The starting design is a nanobody modelled against an actinomycete protein of the polyketide cyclase / dehydrase and lipid transport family, where it sits on a site made largely of strands. All structures and binding outcomes here are computed, not measured.

Target: MERPPWVRSVSPPRRVWVQVRRLLRPGVDDYGPRNSAALRVEPEVPGMLHEWIQREEGGWLGMVTVQLVSADEQWSLTVTIPVPAHLIRRRGMTRRDRLRDERRTHG

Starting binder: QLQLVESGGGLVQAGGSMRLSCAASGSISGYIMGWHRQAPGKQRELVAAIWLDWPEFDDSVKGRFTISRDNTKNTVYLQMNSLKVEDTAVYYCARFRGGFSGSGNYWGQGTQVTVSS

The two are predicted to dock like this:
């Protein structure tokens, strides 16, 4: 069965970086004492992109598998979540890919 | 502070095989684990990486090298088959944080791999 053009499979899954700190930014009332057993939200984490899905208003969401880890590294959560396209960057191994990734990481 | 200790390097004839190990003193969950190599007079280059169960390889080693990890031992392995003289280098294990810039990454001491013709 053919897929509609607003649902696009990525096969094999594509290596990506996800800007989880921007995605999961706390609200103004969400600050409190540090808890090293709680979830660490790093600026970027690796992920695997499986699918693009267009939202009703336009724009694209990537379905990305990520692993989130507690600050003390004692537990983790592996999930596949929708991520806005502007928070997803390609992650690669070639010399060109490394230079691209390095420039994005440093700004 | 995380420490990475490589082992398994040495001398091998072209066409041979070798397995490198990298033992971490702490968790490797959530991070990309990888192997870089540096030949004399060349820049250090990423050879292979693994995140969860998804490996990635430099084109020069695809089909010859495999990478795996054992989370119960916090250890990553690089199996090198069909070795060539151009694979001669010091091989470094690394745990990556964010991009591949090296900033904030943890590195092992390196292990020499020498492939003789």
């Amino acid at each position: 069965m053919e897929r509609p053009p607003w649902v696009r499979s990525v096969s094999p899954p594509r290596r990506v970086w996800v800007q989880v700190r921007r995605l999961l930014r706390p609200g103004v009332d969400d600050y409190g004492p540090r808890n090293s057993a709680a979830l660490r939200v790093e600026p970027e984490v690796p992920g695997m992109l499986h699918e693009w899905i267009q939202r009703e208003e336009g724009g694209w969401l990537g379905m990305v598998t990520v692993q989130l880890v507690s600050a003390d590294e004692q537990w983790s959560l592996t999930v596949t979540i929708p991520v806005p396209a502007h928070l997803i960057r390609r992650r690669g191994m070639t010399r060109r890919d490394r230079l691209r990734d390095e420039r994005r990481t440093h700004g | 502070q995380l420490q990475l200790v490589e082992s398994g390097g040495g001398l091998v004839q072209a066409g041979g095989s070798m397995r490198l190990s990298c033992a971490a003193s702490g968790s490797i969950s959530g991070y990309i684990m990888g192997w870089h190599r540096q030949a004399p007079g060349k820049q250090r280059e990423l050879v292979a990486a693994i995140w969860l169960d998804w490996p990635e390889f430099d084109d020069s080693v695809k089909g010859r090298f495999t990478i795996s990890r054992d989370n119960t031992k916090n250890t990553v392995y690089l199996q090198m088959n069909s070795l060539k003289v151009e694979d001669t280098a010091v091989y470094y294990c690394a745990r990556f944080r964010g991009g591949f810039s090296g900033s904030g990454n943890y590195w092992g001491q390196g292990t020499q791999v020498t492939v003789s013709s």

Numbering runs sequentially along each chain rather than following an antibody scheme. In the binder's CDR1 loop, Gly30 and Tyr31 make hydrogen bonds while Ile32 supplies nonpolar packing. In CDR2, Trp51 and Trp54 lie against target Met48, and Glu56 pairs with target Arg15. In CDR3, Arg95 and Arg97 form salt bridges with target Glu73 and Glu42, and Phe100 rests on target Trp17.

## Design 1

Binder Ser29, in CDR1, only grazes target Gln67 and Val69. Is Ser29Arg enhancing, neutral or detrimental to affinity?

Enhancing, by prediction, and it becomes the working design, the reference for further substitutions. Arginine also brushes target Gln74 and Ser76, while binder Phe100 leaves target Trp17 and binder Trp51 leaves target Thr65. Binder Arg97 is no longer near target Arg40, which may ease repulsion, but the light local contacts do not explain the gain.

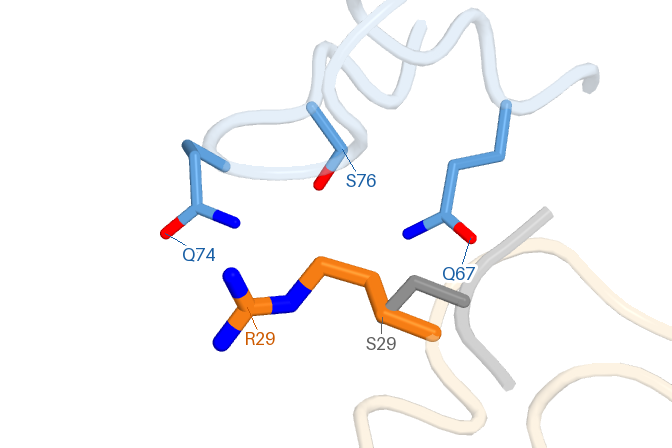
Ser29Arg near target Gln67, Gln74 and Ser76, with the old side chain gray, the new one orange and target residues blue. In every panel, a dashed line is a polar contact in that particular model; the discussion ignores those that don't recur across predictions.

## Design 2

Binder Phe57, in CDR2, lightly touches target Met93. In which direction does Phe57Trp push binding?

Nowhere; predicted binding stays put, as does the working design. The larger ring makes the same marginal contact, so its extra surface probably goes unused.

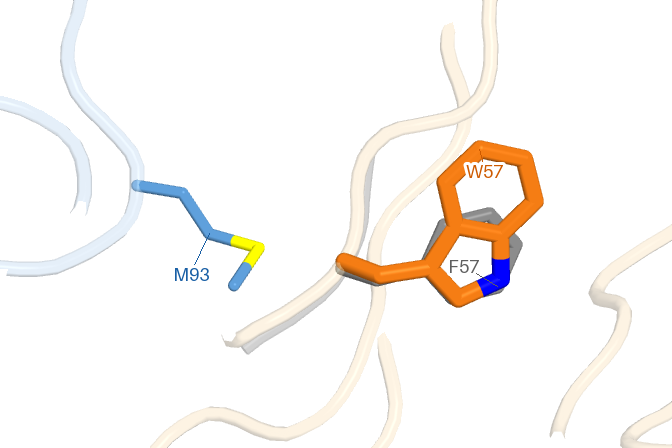
Phe57Trp beside target Met93.

## Design 3

Phe57Tyr adds a hydroxyl to that same ring near target Met93. Does it retain, exceed or fall short of the working design's binding?

It retains it in the model and is not adopted. Tyrosine also just skims the methionine, suggesting that these aromatics are interchangeable at this peripheral position.

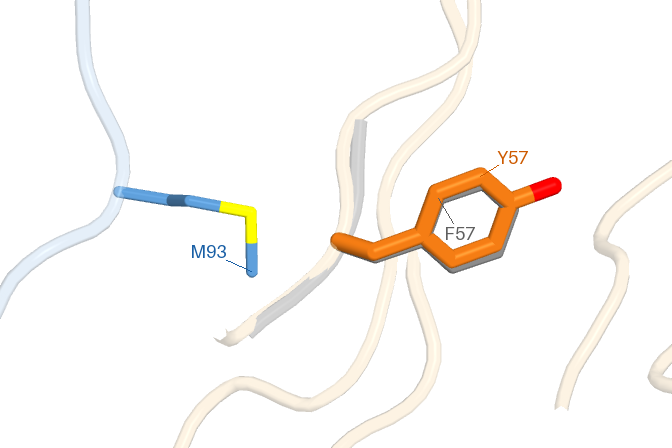
Phe57Tyr beside target Met93.

## Design 4

The backbone of binder Pro55, in CDR2, hydrogen-bonds to target Arg15. What is Pro55Trp likely to do to binding?

It is predicted to diminish it greatly, and no reliable bound arrangement emerges. Proline restricts the backbone, so it may hold this loop in a shape that suits the target.

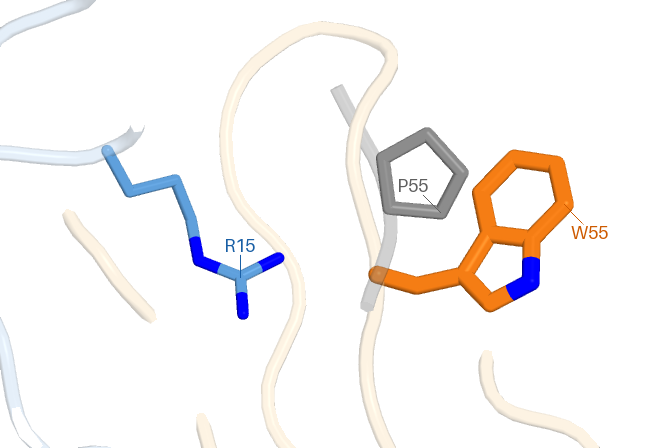
Pro55Trp with target Arg15.

## Design 5

Binder Glu56 lies against target Arg15 and Met93, forming a salt bridge with the arginine. Were the binder to carry Glu56Phe, how would it fare?

Far worse than the working design, by prediction. The binder cannot be placed with confidence. Phenylalanine adds bulk and cannot form the salt bridge, a plausible cause.

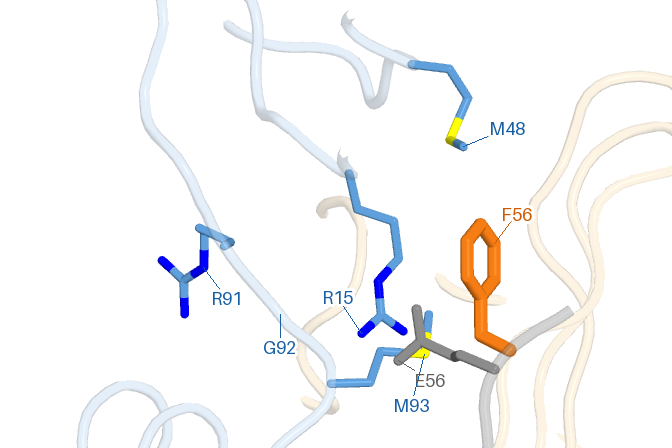
Glu56Phe among target Arg15, Met48, Arg91 and Met93.

## Design 6

Binder Gly99, in CDR3, scarcely reaches target Trp17. Is Gly99Ser expected to enhance or reduce affinity?

It is expected to enhance it, and joins Ser29Arg in the working design. Serine settles against target Trp17, and binder Phe100 gains packing with target Gly92 and Met93. A small side chain may both add contact and steady a glycine-rich loop.

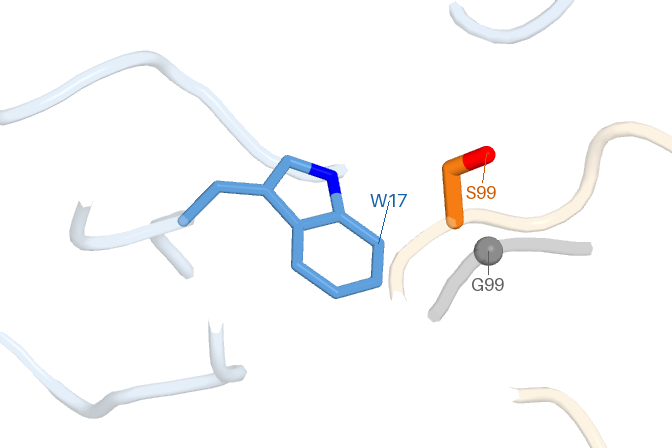
Gly99Ser beside target Trp17.

## Design 7

Binder Asp58, in CDR2, has only glancing contact with target Met93. Is Asp58Phe enhancing, neutral or detrimental?

Detrimental to computed affinity. The ring engages the methionine no better, so the contacts leave the loss unexplained.

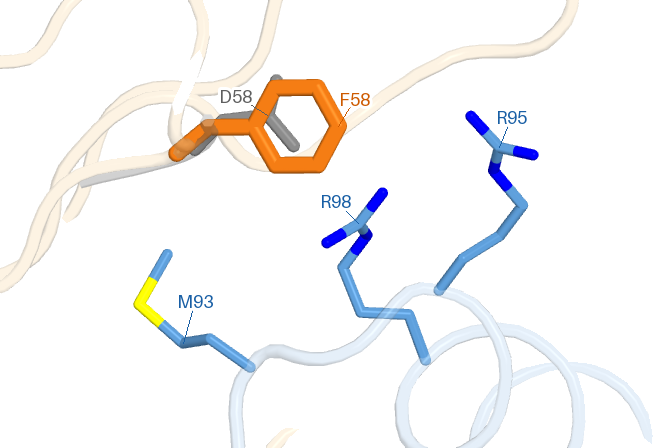
Asp58Phe near target Met93, Arg95 and Arg98.

## Design 8

In CDR1, Ser27 grazes target Glu73 and the Gly30 backbone hydrogen-bonds to target Gln67; in CDR2, Ala49 grazes target Met93. Which way does Ser27Gly + Gly30Ala + Ala49Tyr push binding?

Steeply downward in the prediction. Gly27 has no stable contact, Ala30 trades the hydrogen bond for packing against target Val69, and Tyr49 meets target Arg15 and Met93. Binder Tyr31 loses its bond to target Arg40, and binder Phe100 moves to target Arg91. The new packing may not repay the lost bonds, though no one substitution can be blamed.

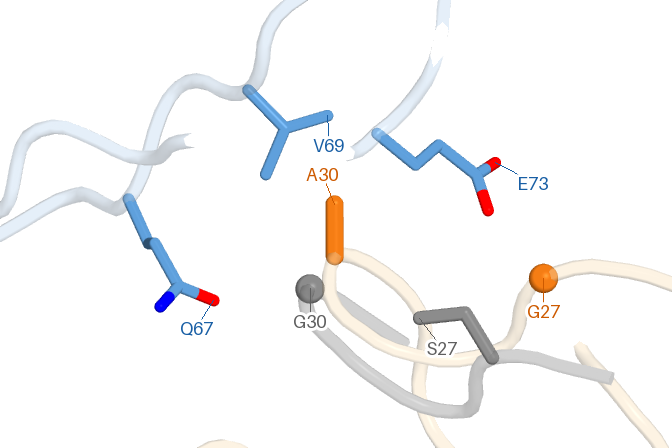
Gly30Ala and Ser27Gly with target Gln67, Val69 and Glu73.

## Design 9

Binder Ile32 nestles against target Trp17, Pro46 and Arg91. Does Ile32Phe retain, exceed or fall short of the working design's binding?

It falls far short in the model, which finds no dependable pose. A rigid aromatic ring may be too bulky for this space.

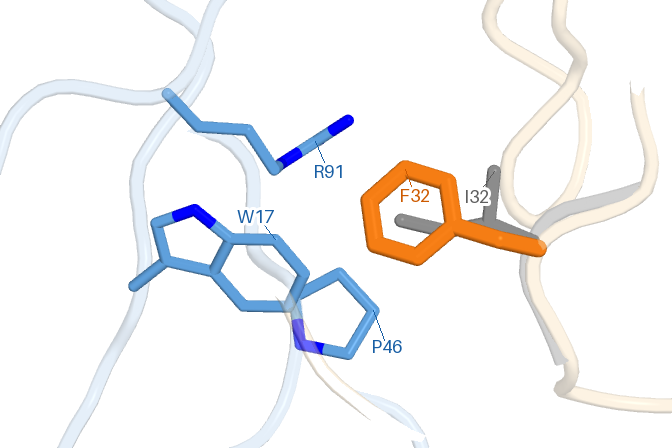
Ile32Phe laid onto the earlier design's pose, with target Trp17, Pro46 and Arg91.

## Design 10

Binder Ile32 has those same neighbours, Trp54 rests on target Met48, and Arg97 pairs with target Glu42. What is Ile32Leu + Trp54Tyr + Arg97Lys likely to do to binding?

It is predicted to diminish it. Leu32 keeps only target Trp17, Tyr54 stays on the methionine, and Lys97 loses the salt bridge. Binder Glu56 gains a bridge to target Arg91 but loses its hydrogen bond to the target Met93 backbone, and binder Phe100 leaves that methionine too. Together, even conservative substitutions seem to disturb the fit.

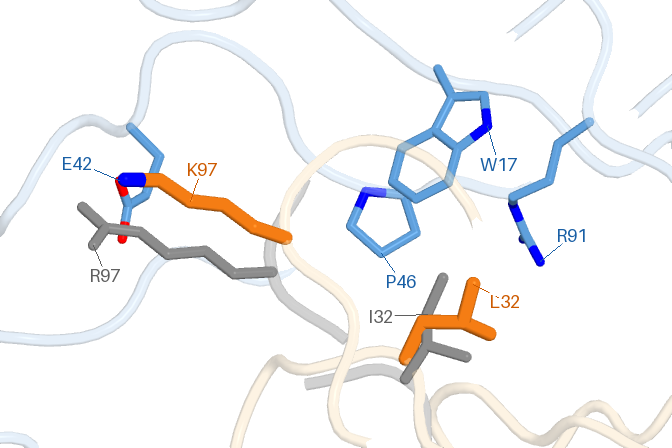
Ile32Leu and Arg97Lys with target Trp17, Glu42, Pro46 and Arg91.

## Design 11

Binder Trp51 covers target Pro46, Gly47, Met48 and Val66. How would a binder carrying Trp51Asn fare?

Much worse than the working design, according to the model, and its placement becomes uncertain. Small, polar asparagine probably cannot replace a broad ring on this largely nonpolar patch.

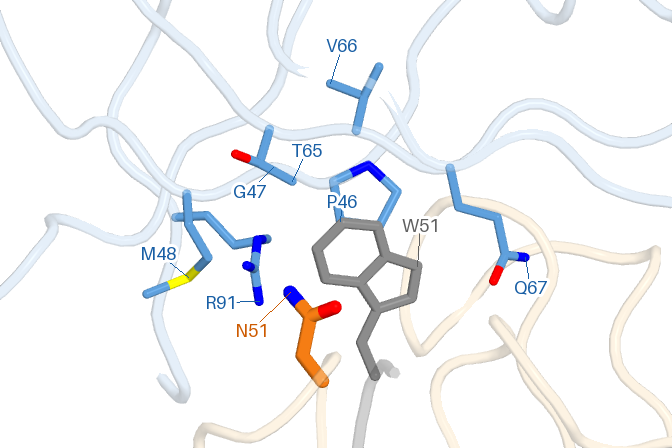
Trp51Asn with target Pro46, Gly47, Met48, Val66 and nearby residues.

## Design 12

In the working design, Arg29 hydrogen-bonds to the backbone of target Glu73, Phe57 grazes target Met93, and Ser99 lies against target Trp17. Is Arg29Ser + Phe57Tyr + Ser99Gly expected to enhance or reduce affinity?

It is expected to reduce it. The hydrogen bond and the serine's packing disappear, while Tyr57 remains marginal. Since Phe57Tyr alone is neutral, undoing both adopted substitutions is the likely cause.

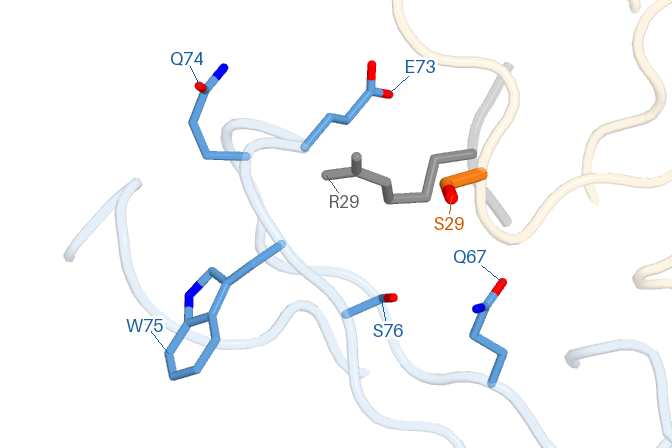
Arg29Ser near target Gln67, Glu73, Gln74 and Ser76.

## Design 13

Ser99Met lengthens the binder side chain resting on target Trp17. Is it enhancing, neutral or detrimental?

Detrimental to predicted binding. Methionine keeps that contact and reaches target Glu44, but binder Phe100 comes away from target Gly92 and Met93. With glycine also behind serine, a small side chain seems to fit best.

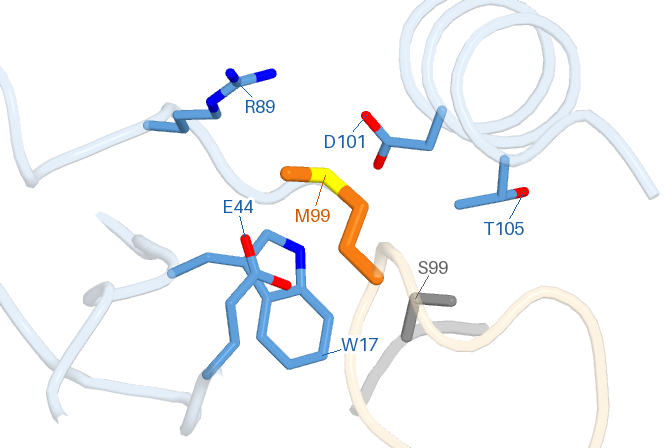
Ser99Met with target Trp17, Glu44, Arg89 and nearby residues.

## Design 14

Binder Gly98, in CDR3, skims target Trp17 and Glu44. In which direction does Gly98Arg push binding?

Neither way in the model, so glycine stays. Arginine extends toward target Pro43, Arg89 and Thr105, but every contact is faint and no salt bridge forms. Reach alone appears to add little.

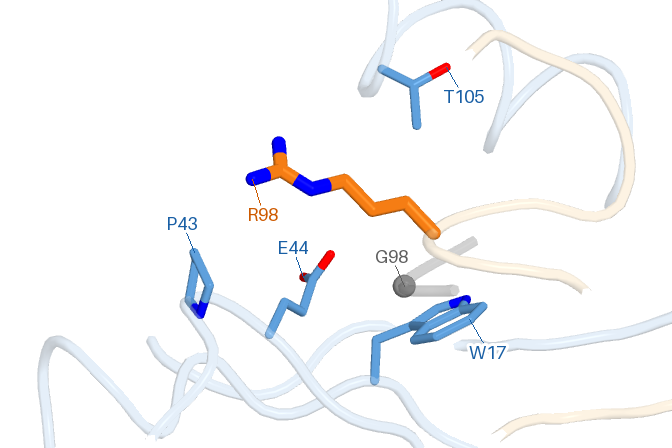
Gly98Arg near target Trp17, Pro43, Glu44 and Thr105.

## Design 15

Binder Ala49 just reaches target Met93. Does Ala49Trp retain, exceed or fall short of the working design's binding?

It is predicted to fall far short, with no trustworthy pose to inspect. Room may be limited here, which would also fit the result for the design containing Ala49Tyr.

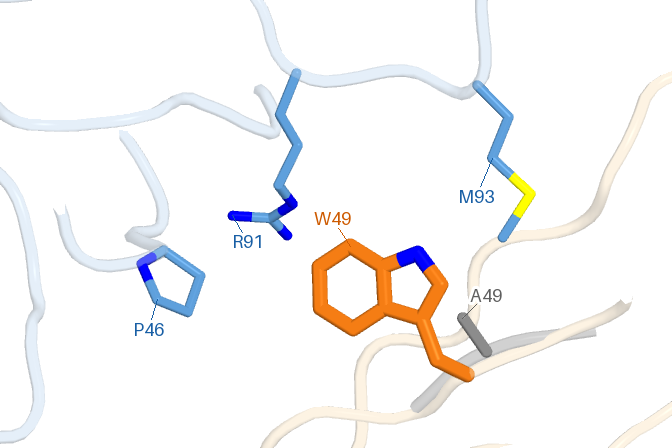
Ala49Trp with target Pro46, Arg91 and Met93.

## Design 16

Binder Arg29 hydrogen-bonds to the target backbone at Glu73. What is Arg29Tyr likely to do to binding?

Diminish it, the model suggests. Tyrosine leans on target Ser76 but loses the bond. Arginine's long, flexible hydrogen-bond donor may reach this target loop better than either tyrosine or serine.

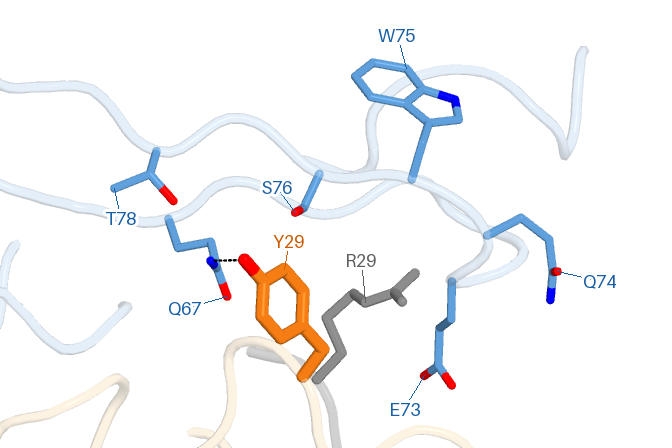
Arg29Tyr with target Gln67, Glu73, Ser76 and nearby residues.

## Design 17

Binder Phe100 sits against target Gly92, Met93 and Arg98. Were the binder to carry Phe100Pro, how would it fare?

On par with the working design in the prediction, so it is not kept. Proline rests on target Trp17 instead, and binder Tyr31 loses its bond to target Arg40. One packing site may compensate for the other.

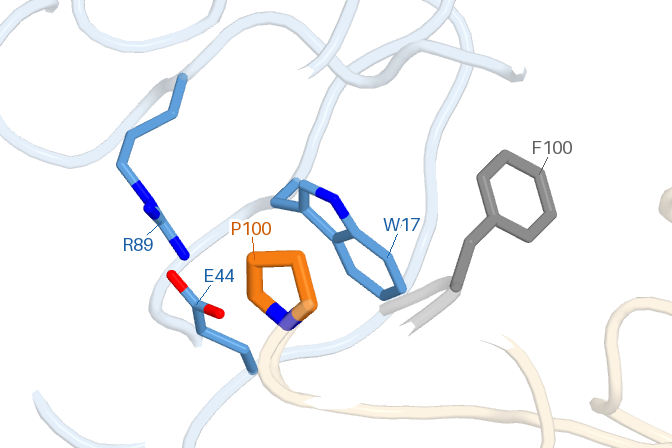
Phe100Pro with target Trp17, Glu44 and Arg89, the old binder laid onto the new pose.

## Design 18

Binder Ile32 contacts target Trp17, Pro46 and Arg91. In CDR2, Leu52 lies on target Gln67, and Glu56 engages target Arg15, Gly92 and Met93. Is Ile32Trp + Leu52Asn + Glu56Asp expected to enhance or reduce affinity?

It is expected to reduce it sharply, and no convincing complex emerges. Bulk at position 32 is suspect, given Ile32Phe, but the lost leucine and the shorter acid could also contribute.

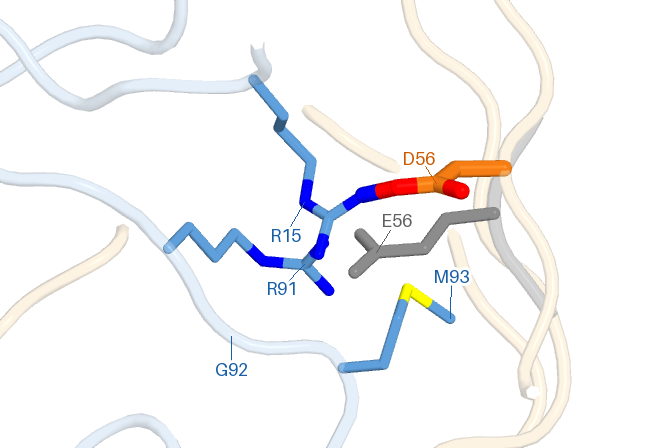
Glu56Asp with target Arg15, Arg91, Gly92 and Met93.

## Design 19

Binder Ile32 contacts target Trp17, Pro46 and Arg91, while binder Asp58 grazes target Met93 and binder Phe100 lies on target Gly92, Met93 and Arg98. Is Ile32Glu + Asp58Phe + Phe100Glu enhancing, neutral or detrimental?

Enhancing, by prediction, and all three enter the working design. The pose shifts. Glu32 forms salt bridges with target Arg15 and Arg91, and Phe58 has no lasting contact. Glu100 rests on target Trp17 and makes a backbone hydrogen bond to target Glu44, although their like charges sit close.

Binder Arg29 gains packing with target Val69, and binder Phe96 with target Met93. Binder Trp54 takes over from Pro55 in making a backbone bond to target Arg15, while binder Tyr31 loses its hydrogen bonds. An acid paired with two arginines is a plausible source of the gain, but no design isolates it.

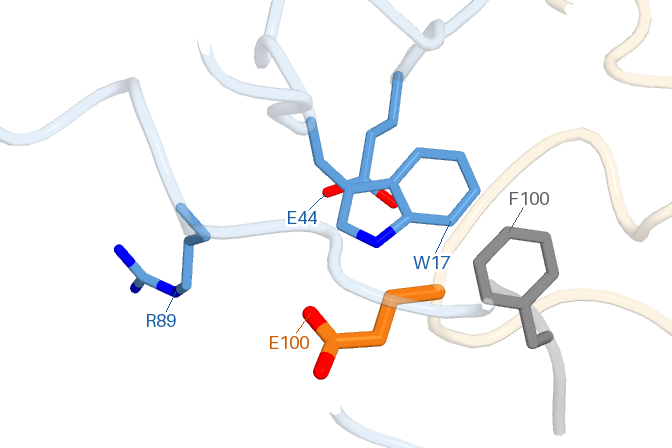
Phe100Glu with target Trp17, Glu44 and Arg89, the old binder laid onto the new pose.

## What the predictions favor

Design 19 ranks best overall, carrying Ser29Arg + Ile32Glu + Asp58Phe + Gly99Ser + Phe100Glu. Its predicted binding is far better than the starting design's, and its interface is modelled with moderate confidence.

Final binder: QLQLVESGGGLVQAGGSMRLSCAASGSIRGYEMGWHRQAPGKQRELVAAIWLDWPEFFDSVKGRFTISRDNTKNTVYLQMNSLKVEDTAVYYCARFRGSESGSGNYWGQGTQVTVSS

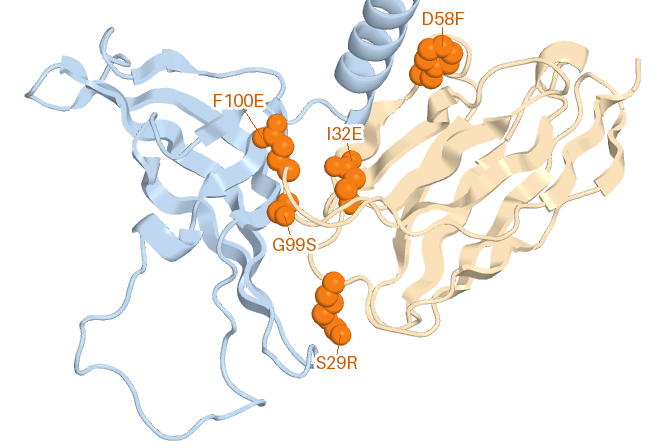
The whole final complex, with the target pale blue, the binder pale orange and side chains that differ from the start as orange spheres.

The predictions favor a binder that covers the target's patch around Met48 with aromatic rings and meets its arginines with acids. In CDR2, Trp51 and Trp54 provide the cover, Pro55 probably shapes the loop, and Glu56 pairs with target Arg15. In CDR1, they favor arginine at 29, reaching the target's Glu73 backbone, and the best design keeps the Gly30 backbone bond to target Gln67. In CDR3, serine at 99 is preferred to glycine or methionine. Binder Glu32, facing target Arg15 and Arg91, is supported only in combination with Glu100 and Phe58, the last of which is unfavorable alone.

Binder position 57 tolerates other aromatics, 98 accepts arginine, and 100 need not be aromatic. The predictions argue against large rings at binder positions 32, 49 and 55, against a small polar residue in place of Trp51, and against trading the charge of Glu56 for hydrophobic bulk.